Binder substitutions against an EFTu-like domain

A tyrosine on a strand of the target, a translation elongation factor EFTu-like domain-containing protein, marks the site considered here, with nonpolar side chains and charged loops around it. A 94-residue minibinder faces this surface with its second and third helices. Everything said here about structures and binding comes from computational prediction, not from measurement.

Target sequence: MADKAVGKVAHYYDKICVAVVDVTGQLKVGDTIKIAGKAEGDELVQTVESMEIDHEKVKEAKKGQSVGLKVDKKVYEGTPVYKATE

Starting binder: NPEEDAKYAGEYLEAAEESAAFLADVRAEIEATEEEELILDDLQDAIEEAQRRPTRATMRRILFALNFIRRMVRGSLSRRHRRIRRRLLRLLAR

Binder residues are given by position, while names such as Y13 always denote target residues. Each variant is made from the best design so far and compared with it.

What happens with I to V at position 30, in a loop, and R to D at position 71, in helix 3? Neither original residue touches the target steadily.

Prediction: Predicted affinity rises, and both substitutions are carried forward. The aspartate only grazes H55, but position 67 now rests against D54, and the arginine at 70 forms a salt bridge with E56. The benefit may be indirect and cannot be assigned to either substitution.

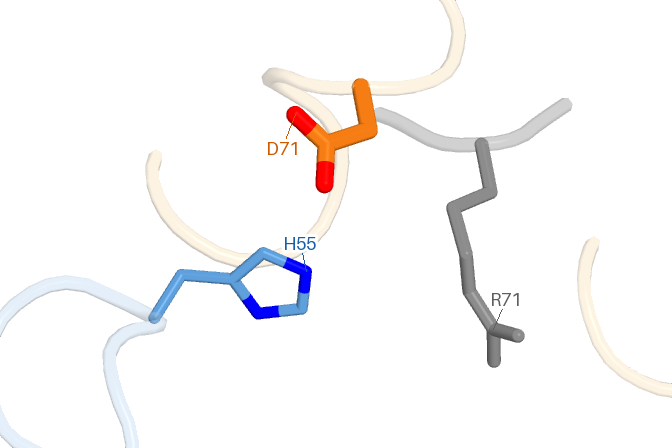
R to D at position 71 near H55, with the old side chain gray, the new one orange and target residues blue. Only one of the repeated predictions is pictured each time, with dashes for its possible hydrogen bonds; the text counts only contacts that most of the models share.

What about L to M at position 38 with D to E at position 45? In helix 2, the leucine lies against K15, and the aspartate pairs with that lysine's charge near D14.

Prediction: The predicted effect is strongly negative, and no reliable binding arrangement emerges. The longer acid may misplace the salt bridge, though methionine could also be responsible.

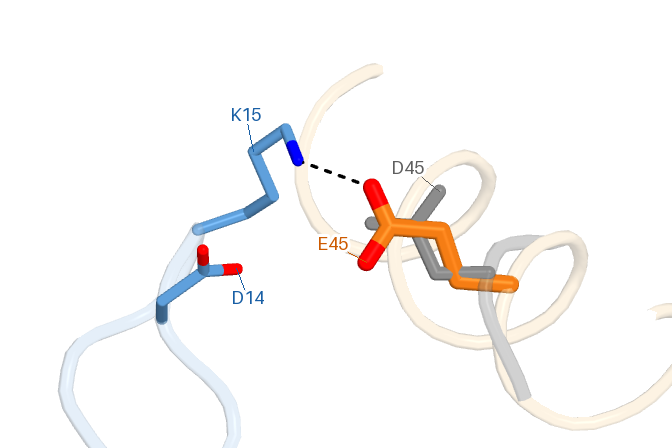
D to E at position 45, with target D14 and K15.

How does D to Y at position 41 fare with R to Y at position 60? The aspartate touches K15, while the helix 3 arginine makes a salt bridge with D22 and a hydrogen bond with S66.

Prediction: Predicted affinity falls sharply, leaving the binder's placement uncertain. Tyrosine cannot supply a positive charge to D22, which is one plausible cause.

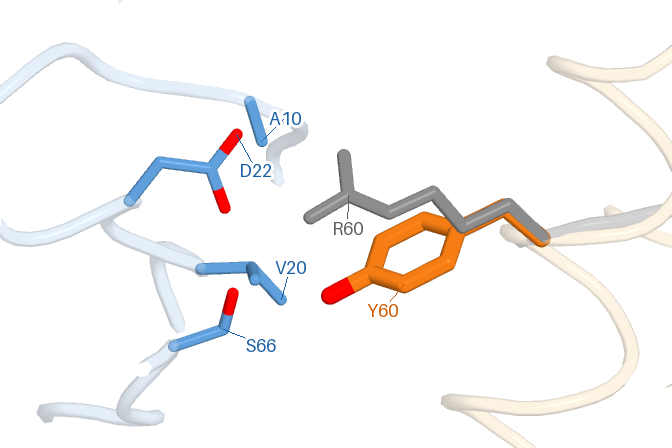
R to Y at position 60, laid onto the earlier design's pose, with target A10, V20, D22 and S66.

What if D to Y at position 41 comes with D to Q at position 45? Both aspartates contact K15.

Prediction: This pair is predicted to destabilize the complex greatly, with no dependable fit. Removing both acids probably leaves the target lysine without a nearby opposite charge.

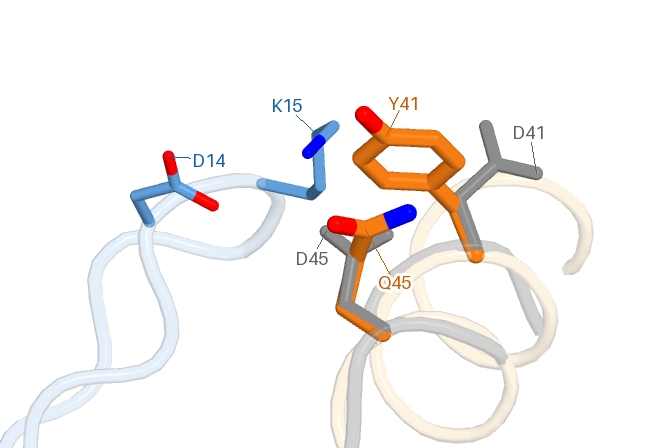
D to Q at position 45 and D to Y at position 41, laid onto the earlier design's pose, with target D14 and K15.

What follows from D to T at position 45 and R to K at position 60, the salt bridge partners of K15 and D22 respectively?

Prediction: The variant is predicted to be very damaging, and its contacts are unresolved. Threonine gives up a charge, while lysine keeps one but may not span D22 and S66 as arginine's broad tip does.

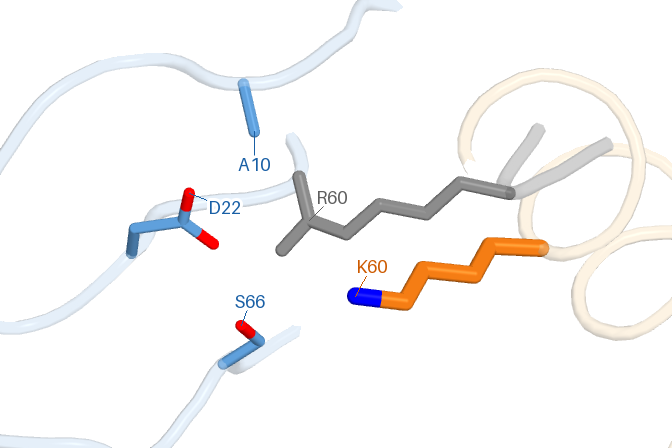
R to K at position 60, with target A10, D22 and S66.

What about R to N at position 60 with R to T at position 70? The first arginine holds D22 and S66; the second meets H55, E56 and the backbone of D54.

Prediction: A large fall in predicted affinity follows, without a settled arrangement. Both replacements are short and neutral, so both salt bridges are presumably lost.

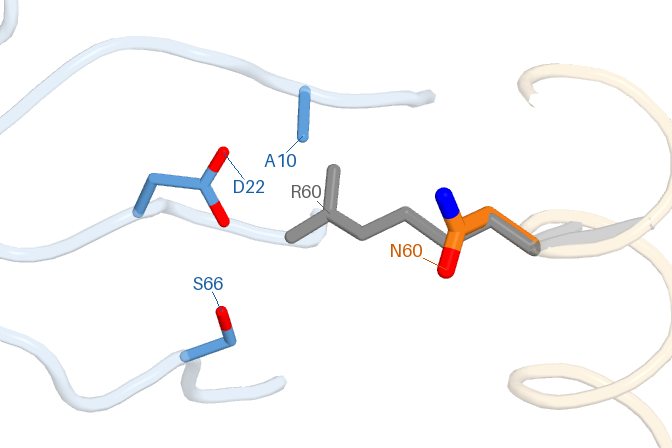
R to N at position 60, laid onto the earlier design's pose, with target A10, D22 and S66.

What does R to L at position 60 do alone, replacing the partner of D22 and S66?

Prediction: It is predicted to destabilize the complex severely, and the binder cannot be placed reliably. Leucine offers neither charge nor side-chain hydrogen bonds, suggesting that arginine's polar contacts matter in their own right.

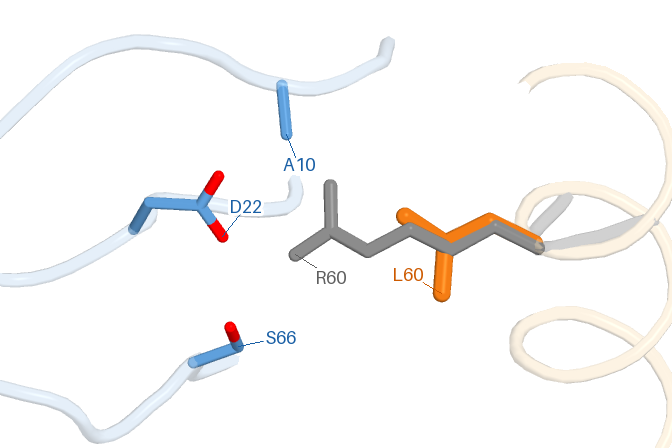
R to L at position 60, laid onto the earlier design's pose, with target A10, D22 and S66.

How does F to Y at position 64 fare, where the helix 3 ring sits against Y13 and V20?

Prediction: Predicted affinity falls steeply, with no trustworthy placement. The only addition is a hydroxyl, which may crowd the target or become buried without a hydrogen-bond partner.

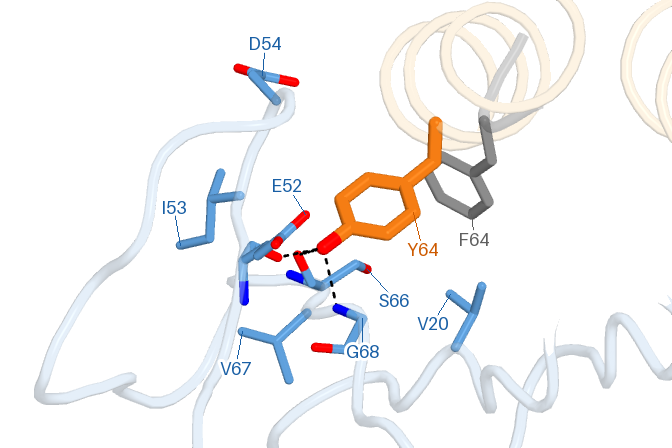
F to Y at position 64, with target residues including V20, E52, D54 and S66.

And F to M at position 68, a turn further along, where the ring touches Y13, I16 and V18?

Prediction: The predicted effect is strongly negative, and the binding geometry is unclear. Flexible methionine probably covers this nonpolar patch less well than a flat, rigid ring.

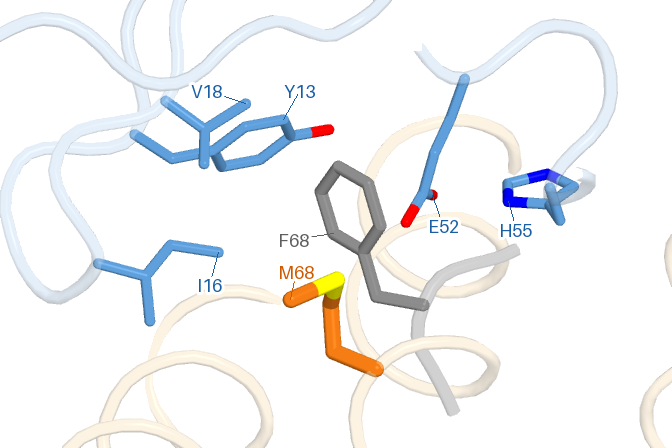
F to M at position 68, with target Y13, I16, V18, E52 and H55.

What happens with R to N at position 61? This helix 3 arginine leans on H11, has a backbone hydrogen bond with Y13 and forms a salt bridge with E77.

Prediction: Predicted affinity rises greatly, and this becomes the best design so far. Asparagine keeps the H11 and Y13 contacts and adds a hydrogen bond to H11, while position 42 gains one to the D14 backbone. The salt bridges from position 61 to E77 and from position 70 to E56 disappear. A compact polar fit seems to outweigh them.

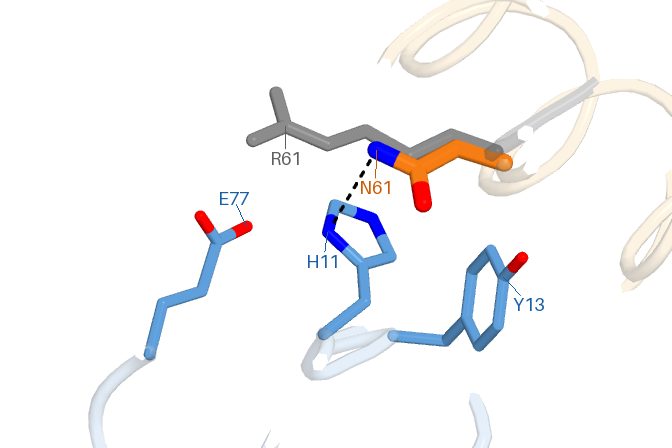
R to N at position 61, with target H11, Y13 and E77.

What about L to I at position 38, against K15, with F to Y at position 64, against Y13, V20 and S66?

Prediction: The combination is predicted to be highly damaging and yields no credible arrangement. Tyrosine at 64 had the same effect alone, so little can be inferred about isoleucine.

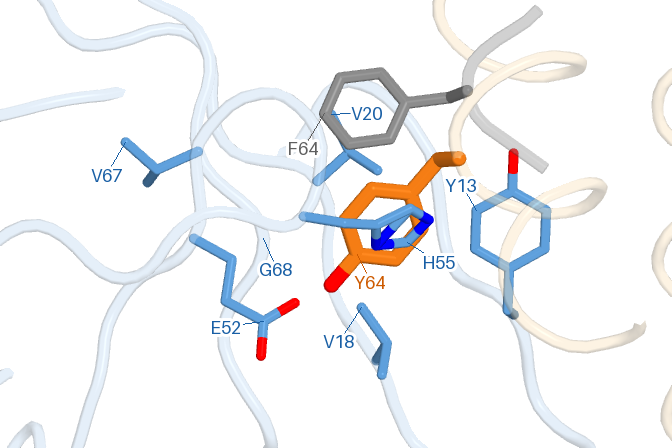
F to Y at position 64, with target residues including Y13, V18, V20 and H55.

What comes of I to S at position 39 and N to G at position 67? The helix 2 isoleucine touches I16, and the helix 3 asparagine hydrogen-bonds to D54.

Prediction: Together they are predicted to stabilize the complex, and both are kept. Serine only brushes I16, as glycine does H55, while position 70 regains its salt bridge with E56. Smaller residues may let the helices settle differently, but their own contacts do not explain the gain.

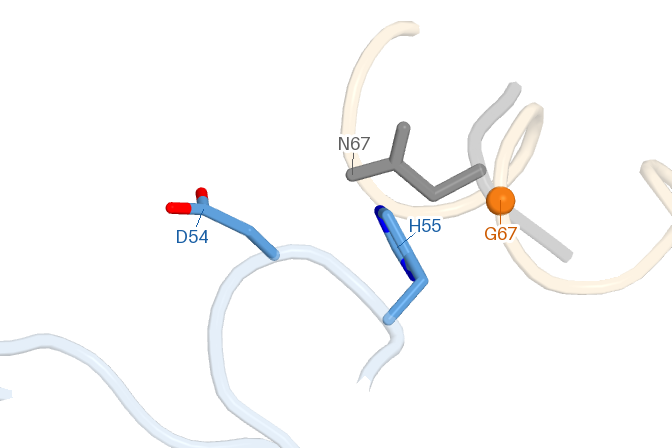
N to G at position 67, with target D54 and H55.

How does L to K at position 63 fare with F to L at position 68? The helix 3 leucine has no lasting target contact, and the ring rests on Y13 and I16.

Prediction: Predicted affinity falls a long way. Lysine hardly reaches D54, and the new leucine still touches Y13 and I16. Like methionine, it may fill the patch less fully, although the lysine could share the blame.

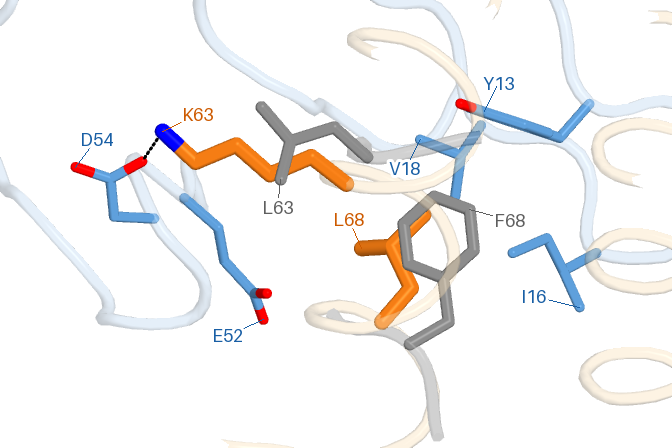
F to L at position 68 and L to K at position 63, with target Y13, I16, V18, E52 and D54.

What does D to E at position 42 do? This helix 2 aspartate lies against Y13 and K15 and hydrogen-bonds to the backbone of D14, K15 and I16.

Prediction: The substitution is predicted to be tolerated, with essentially no change, and is not carried forward. Glutamate keeps those bonds and also rests against I16. Either acid seems able to accept hydrogen bonds from the loop's backbone, despite the nearby charge of D14.

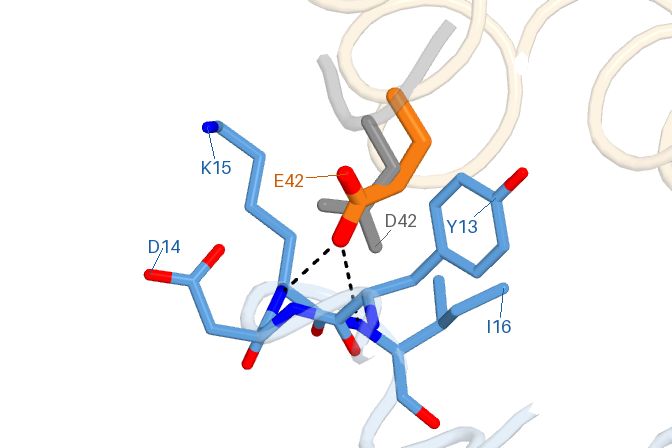
D to E at position 42, with target Y13, D14, K15 and I16.

What about R to I at position 60, opposite D22 and S66?

Prediction: The predicted effect is strongly negative. Isoleucine makes no lasting contact with the target, probably being too short and nonpolar to engage either partner.

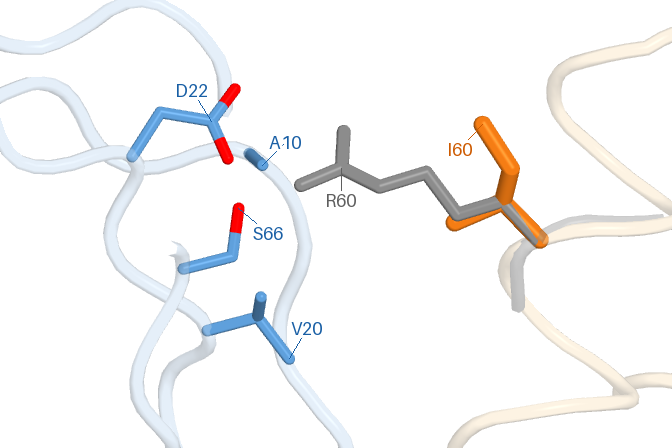
R to I at position 60, with target A10, V20, D22 and S66.

What follows from L to F at position 38, beside K15, and F to D at position 68, against Y13 and I16?

Prediction: The pair is predicted to destabilize the complex greatly, leaving no well-defined interface. A charge on the nonpolar patch is likely costly, though the added bulk at 38 may contribute.

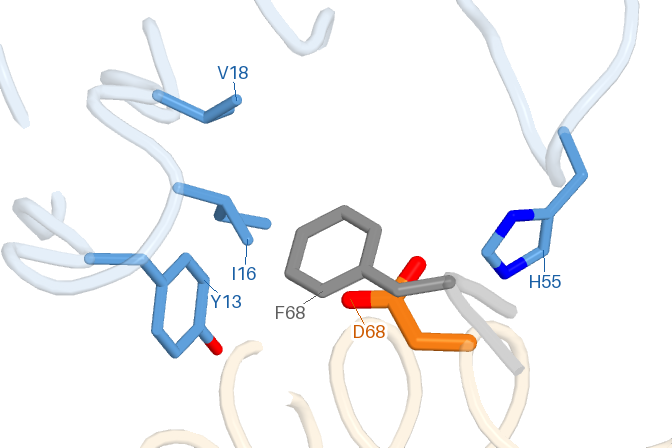
F to D at position 68, with target Y13, I16, V18 and H55.

What if L to V at position 63 accompanies F to Q at position 64? The leucine lacks steady contacts, while the phenylalanine meets Y13, V20 and S66 and has a backbone hydrogen bond with H55.

Prediction: Predicted affinity stays about level, and neither substitution is kept. Valine skims H55, and glutamine retains the Y13 contact and the H55 bond but loses V20 and S66. A ring at 64 thus appears dispensable, at least in this setting.

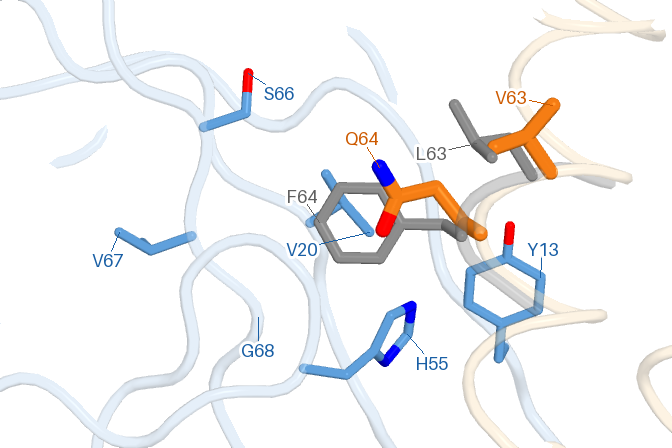
F to Q at position 64 and L to V at position 63, with target residues including Y13, V20, H55 and S66.

How does D to M at position 42 fare, replacing the acid that bonds to the backbone of D14, K15 and I16?

Prediction: It is predicted to be severely damaging, with no convincing placement. Methionine cannot reproduce those hydrogen bonds, and the contrast with glutamate suggests that the acidic group matters more than length.

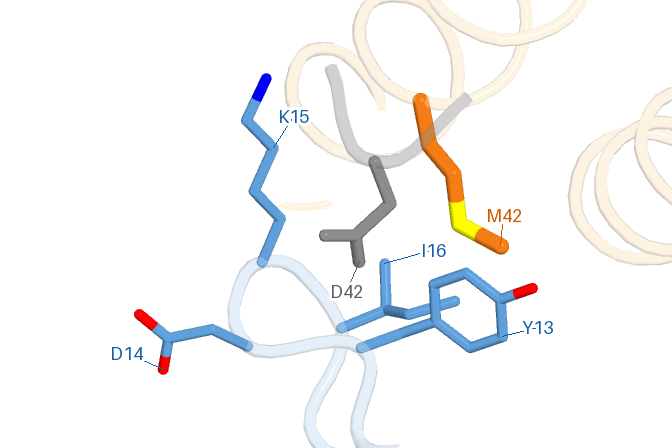
D to M at position 42, with target Y13, D14, K15 and I16.

What about L to Y at position 38, on K15, with F to N at position 64, on Y13, V20 and S66?

Prediction: Predicted affinity falls. Tyrosine still touches K15, and asparagine keeps Y13 and the backbone bond with H55 while losing V20 and S66. Glutamine lost the same contacts without penalty, so the cause may be asparagine's shorter reach or the change at 38.

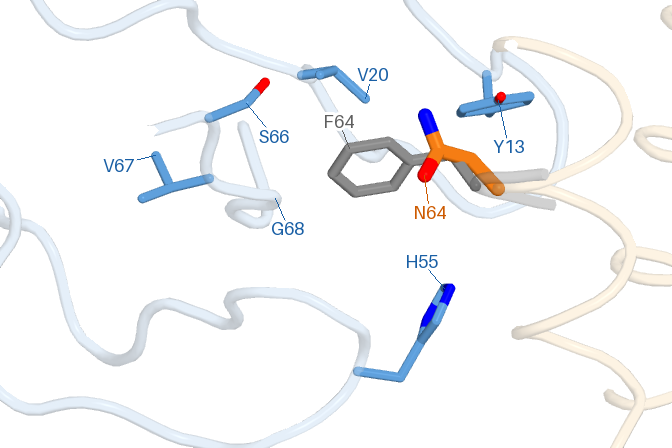
F to N at position 64, with target residues including Y13, V20, H55 and S66.

The best design overall carries I to V at position 30, I to S at position 39, R to N at position 61, N to G at position 67 and R to D at position 71. Its predicted affinity is far above that of the start, and its interface is modelled with confidence.

Final binder: NPEEDAKYAGEYLEAAEESAAFLADVRAEVEATEEEELSLDDLQDAIEEAQRRPTRATMRNILFALGFIRDMVRGSLSRRHRRIRRRLLRLLAR

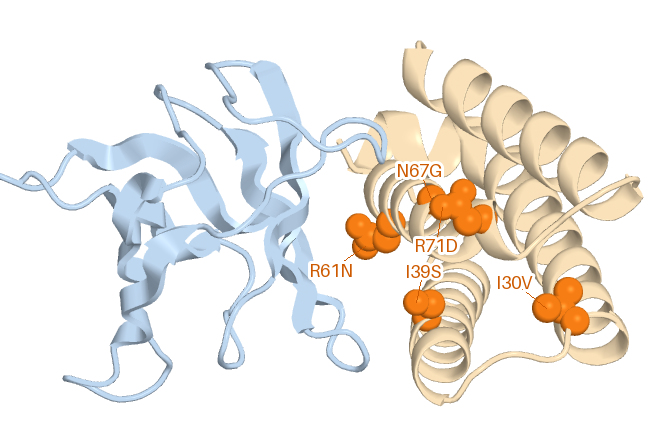
The whole final complex, with the target pale blue, the binder pale orange and side chains that differ from the start as orange spheres.

What does this target want from a binder?

On helix 2, the predictions favor an acid at position 42, either D or E, to hold the target backbone from D14 to I16. They also favor keeping leucine at 38 and aspartates at 41 and 45 around K15, although these were only changed in pairs. On helix 3, they favor arginine at 60 for D22 and S66, asparagine at 61 for H11 and Y13, and phenylalanine at 68 for Y13 and I16. Position 64 suits phenylalanine, with glutamine tolerated alongside valine at 63. Arginine at 70 reaches E56, and small residues at 39 and 67 are favored as a pair.

The predictions argue against replacing the arginine at 60, putting methionine at 42 or tyrosine at 64, giving up the ring at 68, or stripping the acids from around K15.